# Mutating a nanobody against L-methionine (R)-S-oxide reductase

The target was L-methionine (R)-S-oxide reductase from Planctomycetota, or possibly one domain of it.

Target sequence: MTRVVRDYRAVLERHGLDPRRPLTSAPDGPHAAMRRAIDILWGALGSTGLSWIGFYEKIAGTDEMVLICREPKPACSPIGLQGMCGRGWGEARPIIIADVRTLGANYIACDPKDQSELVVPVIAEGGCWGVLDADSYDLDAFDEHDAEGMTDMLVALGISRPGEANRRTMRL

Starting nanobody, numbered sequentially along the chain: EVQLVESGGGLVQAGGSLRLFCAASGFTFSNYLMAWLRQAPGKRREWVALINLDGETAYADSVKDRFTISRDNAKNTVSLQMNSLKPEDTAIYFCARYDGPKGFLWGQGTQVTVSS

Predicted complex (target, then binder):
């Protein structure tokens, strides 16, 4: 298994983004920034073994998360809270899954070719609202560098607040 | 000003069909997950169908395989095709825009009444 090195700082700089100076408003609604994050990350990382990337949000008053936007293909929606997206939302921390086959009943398999996963929480002022979910057909395709880089993207775009909680990565 | 205007409601016999329409204005329509919510007498308002930014759909279990949501981003419209209607589907149906953490913003609603 060969892990590709991903340069998130270069990606951020190419798009004029800086997590130390987050964007403060999204005149086109709350999901325009999410769509932009997906486009930037898929454009930069789609050739690096990333098989899928998308945002899920928890619908208040329910036990369900719904897919907001994604690349490159459809995925399950709604999904329950028993999978890794639900765990990332509930624990409000990034989760690296080296091998999804170890997850058993806690894995929601939308694409049977996926072997590894990264879940990054979307943490706003009122708490965690959802997750950024990334998959790969390769085993162990993500590490802490990816969790930090994707968190930096969310912070730079004003999707998540800066903070230590959204950087307490768990590796499974 | 954001506006969501529903139409197409009415009285229908059980087993029948209706198609609801929603005209949206005052925002960048393609940037939002859109939904149909419903509120039956004495019940909480609940989502029944969602359609995301990429055109993908999700349904509440109670309406799955009977209802179909669709959107037309060029016309800023959302539709709900409702088939095999049951008396329990009687409700005010609302077109809604999902505002993320702020929840749903919905229109005035259109009444659907399903008689046995």
């Amino acid at each position: 298994m060969t892990r590709v090195v991903r340069d998130y700082r270069a990606v951020l700089e190419r798009h004029g983004l800086d997590p130390r100076r987050p964007l403060t408003s999204a005149p086109d609604g709350p999901h325009a920034a999410m769509r932009r994050a997906i486009d930037i990350l898929w454009g930069a990382l789609g050739s690096t073994g990333l098989s899928w990337i998308g945002f899920y949000e928890k619908i208040a008053g329910t036990d369900e998360m719904v897919l907001i936007c994604r690349e490159p293909k459809p995925a399950c929606s709604p999904i329950g809270l028993q999978g890794m997206c639900g765990r990332g939302w509930g624990e409000a921390r990034p989760i690296i899954i080296a091998d999804v086959r170890t997850l058993g009943a806690n894995y929601i398999a939308c694409d049977p070719k996926d072997q590894s996963e990264l879940v990054v929480p979307v943490i706003a002022e009122g708490g965690c609202w959802g997750v950024l979910d990334a998959d790969s057909y390769d085993l162990d395709a993500f590490d802490e560098h990816d969790a930090e880089g994707m968190t930096d993207m969310l912070v730079a775009l004003g999707i998540s607040r800066p903070g230590e909680a959204n950087r307490r990565t768990m590796r499974l | 000003e954001v506006q969501l205007v529903e139409s197409g409601g009415g009285l229908v016999q059980a087993g029948g069909s209706l198609r609801l329409f929603c005209a949206a204005s005052g925002f960048t329509f393609s940037n939002y997950l859109m939904a149909w919510l419903r509120q039956a007498p004495g019940k909480r308002r609940e989502w029944v169908a969602l359609i995301n930014l990429d055109g993908e759909t999700a349904y509440a279990d109670s309406v799955k395989d009977r209802f179909t949501i669709s959107r037309d981003n060029a016309k800023n419209t959302v539709s709900l095709q409702m088939n095999s209607l049951k008396p329990e589907d009687t409700a005010i149906y609302f077109c809604a825009r999902y505002d993320g953490p702020k929840g749903f913003l919905w229109g005035q609603g259109t009444q659907v009444t399903v008689s046995s």

Every structure and every effect on binding described here was predicted by computation rather than measured.

## Design 1: Y32V+A58L

The binder's Y32, in CDR1, lay against target G29 and P30, while its A58, in CDR2, rested on target S77 and P78. The double mutant scored far below the starting nanobody, which remained the current lead.

V32 only grazed target D28 and H31, and L58 met target V66 and P78. Binder Y98 also lost its hydrogen bond to target E57, suggesting that the interface had shifted, though either mutation could have been responsible.

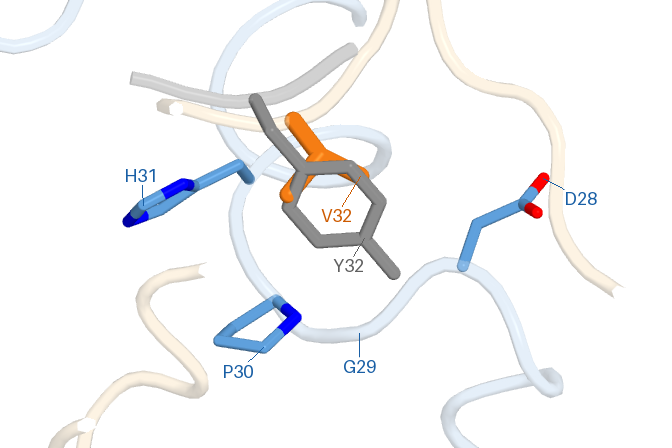
Y32V near target D28, G29, P30 and H31, with the old side chain gray, the new one orange and target residues blue. Throughout, dashed lines are the polar contacts of just the one model drawn; the discussion ignores those that don't recur across predictions.

## Design 2: N52D+G100R

In CDR2, N52 hydrogen-bonded to the backbone of target L67 and touched target I68. In CDR3, G100 brushed target P30, H31 and E57. Mutating both brought a large predicted loss.

R100 formed a salt bridge with target E57 and contacted target P30 and W129, but D52 lost the backbone bond. Aspartate lacks the donor group of asparagine's amide, which may explain part of the loss, although the arginine's bulk could also have contributed.

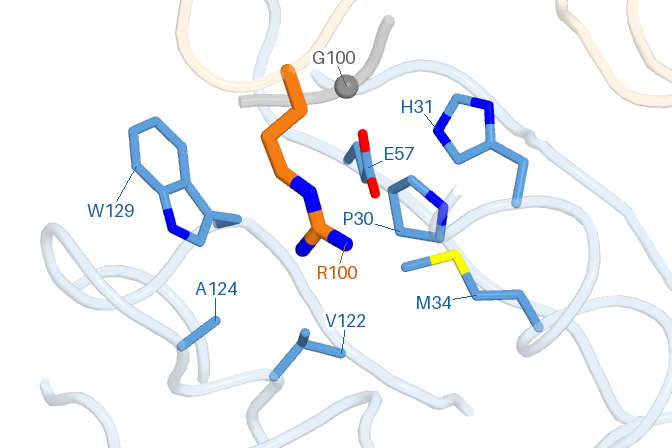
G100R among target residues including P30, E57 and W129.

## Design 3: Y98G

Y98, in CDR3, sat against target H31, E57 and I68 and hydrogen-bonded to that glutamate. The glycine variant ranked higher and became the current lead.

G98 scarcely reached target H31, but binder L53 now touched target R35, and binder P101 touched target A124. Removing the ring may have let the loops settle more comfortably, outweighing the contacts that tyrosine had supplied.

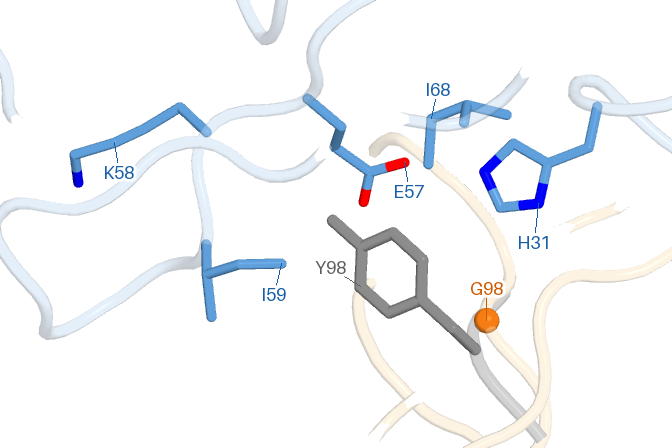
Y98G with target H31, E57, I59 and I68.

## Design 4: F29V+P101Q

F29, in CDR1, had no lasting contact with the target, whereas P101, in CDR3, lay on target A124 and W129. This design was predicted to bind better, so both mutations joined Y98G in the current lead.

V29 also made no consistent contact. Q101 hydrogen-bonded to the backbone of target G126 and G127 and rested against target G126 and W129, while binder N31 gained a backbone bond to target A32. An amide suits the exposed backbone of a glycine-containing loop, but an indirect contribution from V29 could not be excluded.

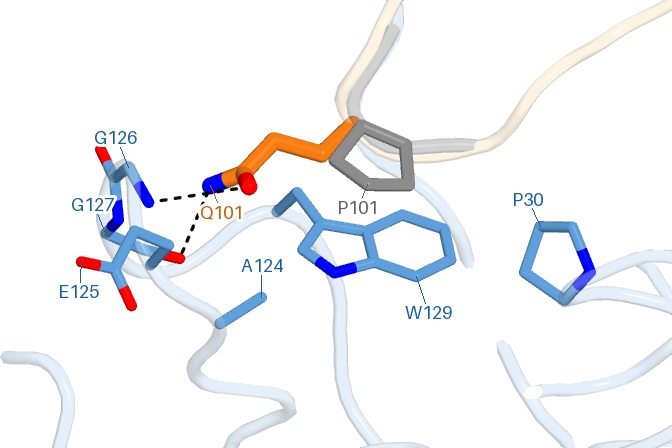
P101Q beside target A124, G126, G127 and W129.

## Design 5: L53F+D99Y

L53, in CDR2, touched target H31 and shared a backbone hydrogen bond with target I68. D99, in CDR3, skimmed target P30. The pair of mutations ranked far lower than the current lead.

F53 contacted target H31, A32, R35 and I68, and Y99 spread over target P30, H31, M34 and W129. Meanwhile, binder N31 and Y32 lost their hydrogen bonds to target A32 and D28. One or both rings may have gained packing at the expense of CDR1.

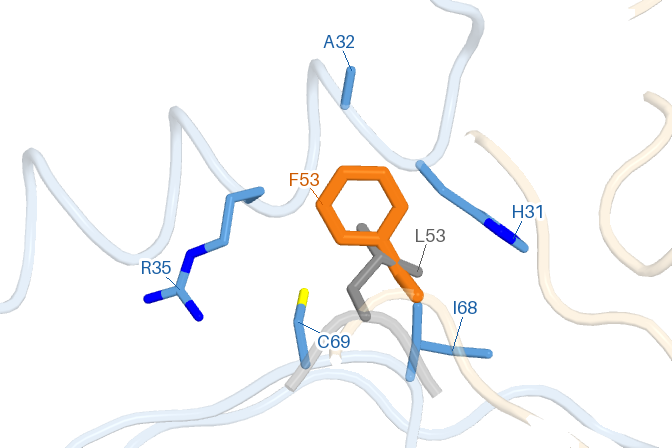
L53F with target H31, A32, R35 and I68.

## Design 6: L53K

Binder L53, which lay against target H31 and paired with the backbone of target I68, was changed on its own to lysine. The predicted loss was large.

The nanobody adopted a different pose, in which K53 had no stable hold on the target. A charged side chain was probably a poor substitute for leucine's compact hydrophobic surface.

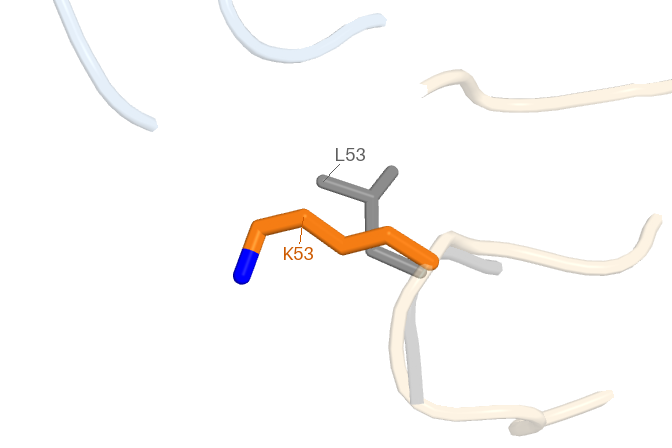
L53K, with the old binder laid onto the new pose and no target residue near enough to draw.

## Design 7: N52W

Tryptophan replaced binder N52, removing the amide that bonded to the backbone of target L67 beside I68. The design scored far below the current lead.

The nanobody could not be placed with confidence, so there were no reliable contacts to interpret. A large indole plausibly did not fit so close to the target strand.

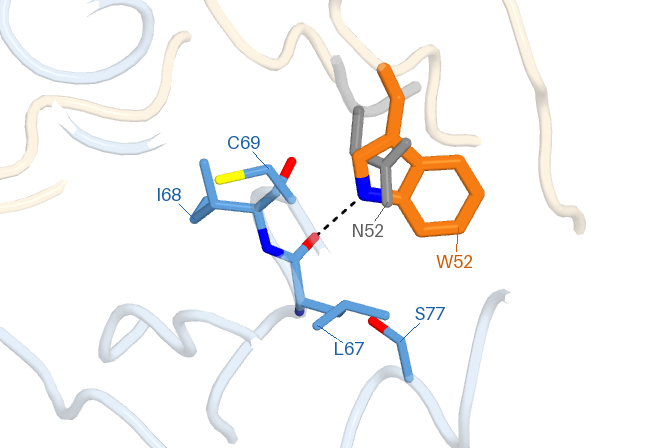
N52W with target L67, I68, C69 and S77.

## Design 8: G98N

Binder G98 made only glancing contact with target H31. With asparagine there, the design ranked about level with the current lead, and glycine was kept.

N98 touched target H31 and restored the hydrogen bond to target E57, while binder N31 lost its backbone bond to target A32. These changes may have cancelled out. Tolerance of asparagine also suggested that tyrosine's drawback had been its size.

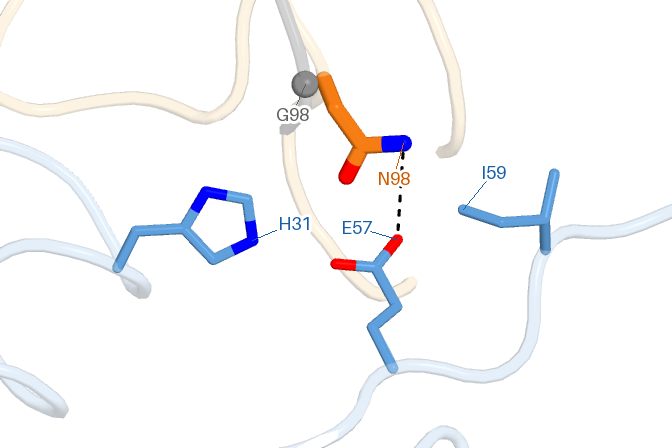
G98N near target H31, E57 and I59.

## Design 9: N52Q+G98R

These mutations lengthened binder N52, the partner of target L67 and I68, and put a long, charged side chain at binder G98, which had just brushed target H31. The result was predicted to bind far worse.

No dependable binding arrangement emerged. Glutamine may have carried the amide too far, or arginine may have crowded CDR3, but the effects could not be separated.

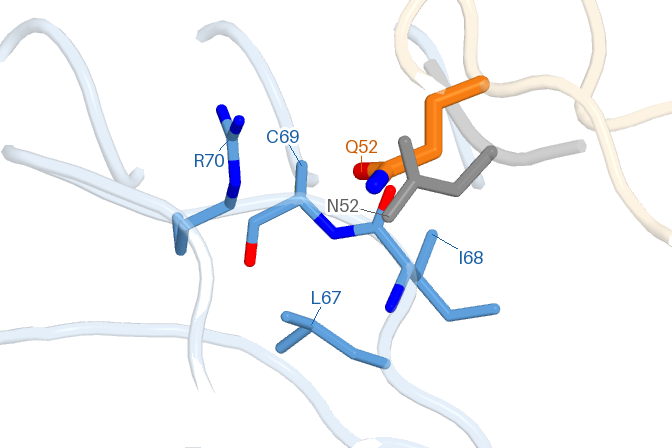
N52Q beside target L67, I68, C69 and R70.

## Design 10: N52R

Binder N52, with its bond to the backbone of target L67 and its contact with target I68, became arginine. This ranked far lower than the current lead.

R52 still bonded to target L67 and added a hydrogen bond to target S77. However, binder L53 lost its backbone pairing with target I68, and binder Y32 let go of target D28. The position seemed to need a donor short enough to keep CDR2 seated against the strand.

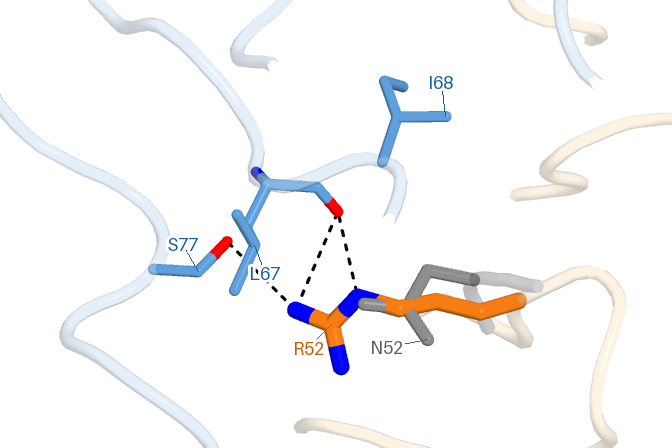
N52R with target L67, I68 and S77.

## Design 11: L33M

L33, in CDR1, touched target I68 and hydrogen-bonded through its backbone to target H31. Methionine left predicted binding essentially unchanged and was not carried forward.

M33 kept those interactions and also lay against target H31 and V66. Either hydrophobic side chain apparently served this patch, with no evident benefit from the extra reach.

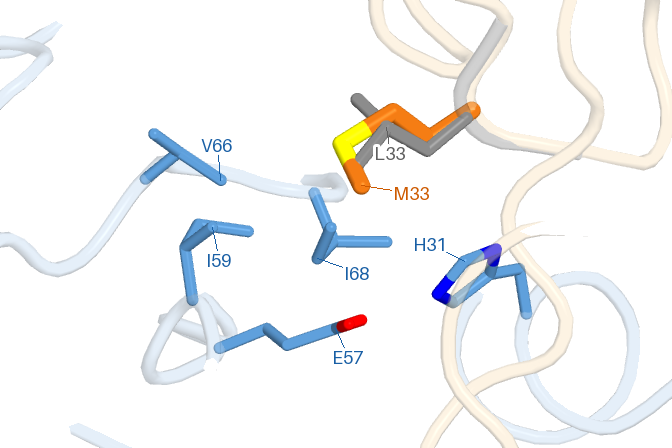
L33M among target residues including H31, V66 and I68.

## Design 12: G100L

Binder G100 made only light contact with target P30, H31, E57 and W129. Leucine in its place scored below the current lead.

L100 nestled against target P30, M34, E57 and W129, but neighbouring binder Q101 lost both its hydrogen bond and its packing with target G126. Filling the space probably pulled CDR3 away from that target loop.

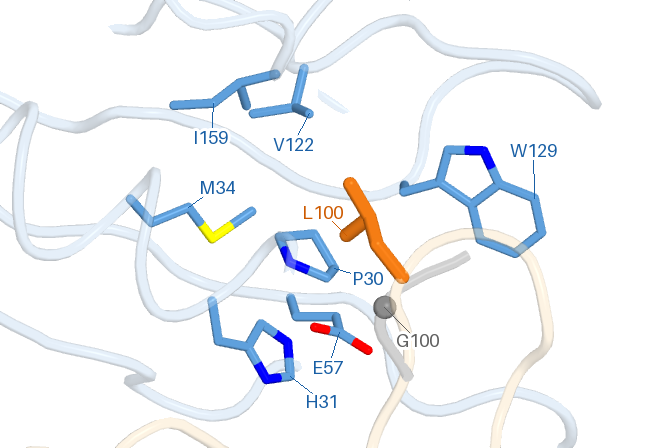
G100L with target P30, M34, E57 and W129.

## Design 13: Y32F

In the current lead, binder Y32 rested on target D28 and G29 and hydrogen-bonded to the backbone of that aspartate. Removing its hydroxyl produced neither a clear predicted gain nor a loss, and tyrosine stayed.

F32 retained the packing without the hydrogen bond, which suggested that the ring mattered more than the hydroxyl.

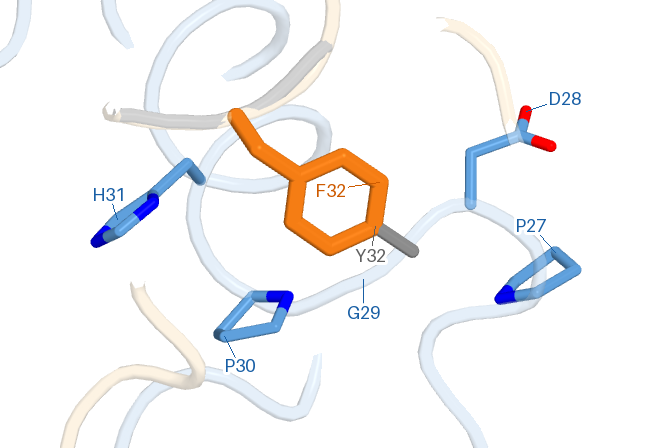
Y32F beside target D28, G29 and P30.

## Design 14: N31F

N31, in CDR1, touched target D28 and A32 and made a backbone-to-backbone bond with the latter. The phenylalanine variant scored on a par with the current lead and was not adopted.

F31 still touched target D28 and kept the bond to target A32. Because that bond used only main-chain atoms, it was probably insensitive to the side chain.

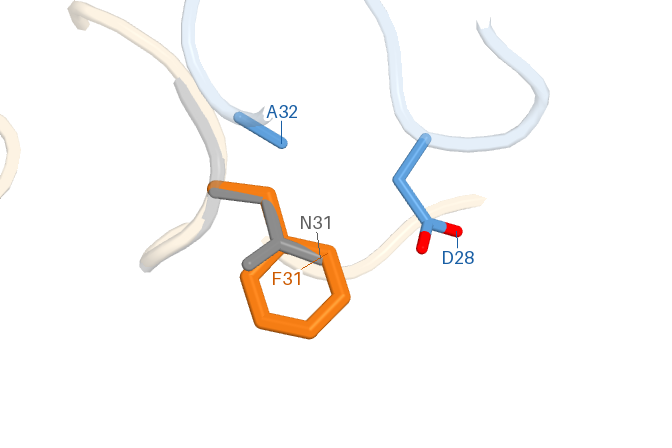
N31F with target D28 and A32.

## Design 15: G100K

Lysine was placed at binder G100, which had lain just within reach of target P30, H31, E57 and W129. A large predicted loss followed.

The nanobody's placement was too uncertain for contacts to explain the result. Taken with G100L, it suggested that CDR3 needed glycine's small size or backbone freedom here, even with an acidic target residue nearby.

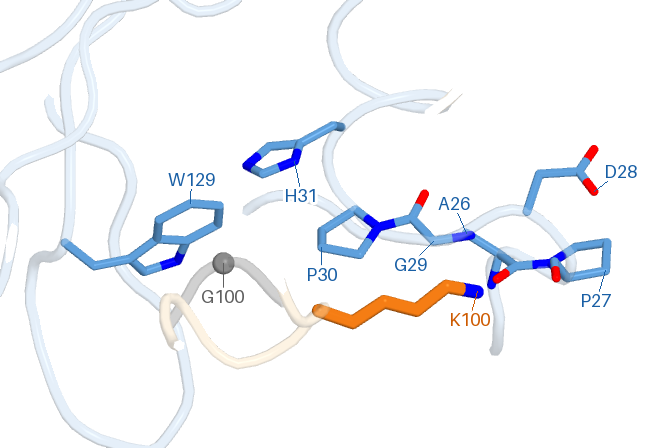
G100K, with the variant laid onto the earlier design's pose, near target D28, P30, H31 and W129.

## Design 16: E56Q

E56, in CDR2, formed a salt bridge with target R70 and leaned on target P74. Its neutral counterpart ranked about the same, so the current lead kept glutamate.

Q56 stayed on target P74 and hydrogen-bonded to the backbone of target A75. The salt bridge appeared dispensable, perhaps because the new bond compensated or because binder D54 also engaged target R70.

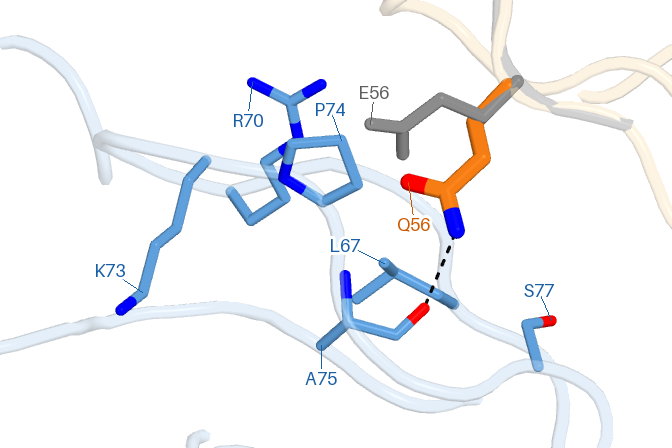
E56Q near target R70, P74 and A75.

## Design 17: L53Y+E56W

Aromatic residues replaced binder L53, which contacted target H31 and I68, and binder E56, which contacted target R70 and P74. The combination scored far below the current lead.

The prediction offered no trustworthy pose. The added bulk may have kept CDR2 from approaching the target, although neither mutation was tested alone.

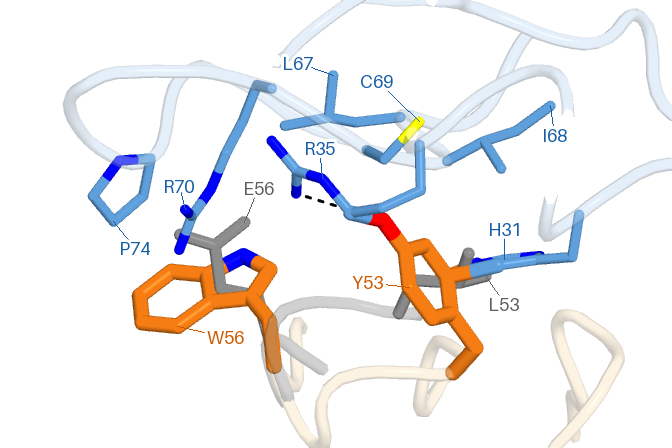
L53Y+E56W with target H31, R35, I68, R70 and P74.

## The final design: F29V+Y98G+P101Q

Design 4 was the best overall. It ranked far higher than the starting nanobody, and its interface was predicted with confidence.

Final sequence: EVQLVESGGGLVQAGGSLRLFCAASGFTVSNYLMAWLRQAPGKRREWVALINLDGETAYADSVKDRFTISRDNAKNTVSLQMNSLKPEDTAIYFCARGDGQKGFLWGQGTQVTVSS

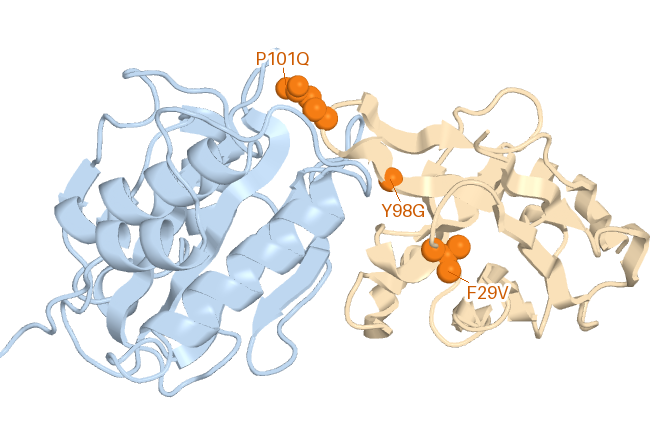
The whole final complex, with the target pale blue, the binder pale orange and side chains that differ from the start as orange spheres.

## What this target wants from a binder

The predictions favored a CDR2 seated closely along target V66 to R70. Binder N52 supplied a short amide to the backbone of target L67, and binder L53 combined a compact hydrophobic side chain with a backbone bond to target I68. The binder's acidic D54 bridged to target R35 and R70, although it was never varied. Its W47, L50 and F104 made further contacts that likewise went untested.

In CDR3, the favored pattern was glycine or asparagine at 98 and glycine at 100. Glutamine at 101 reached the backbone of target G126 and G127, though its predicted gain was seen only together with F29V. CDR1 was more permissive, accepting asparagine or phenylalanine at 31, tyrosine or phenylalanine at 32, and leucine or methionine at 33. Binder position 56 did not need its charge.

The predictions disfavored every design that replaced binder N52, L53 or G100, as well as tyrosine at 98. They also argued against adding bulk for the sake of new contacts when it displaced existing hydrogen bonds to the target's backbone.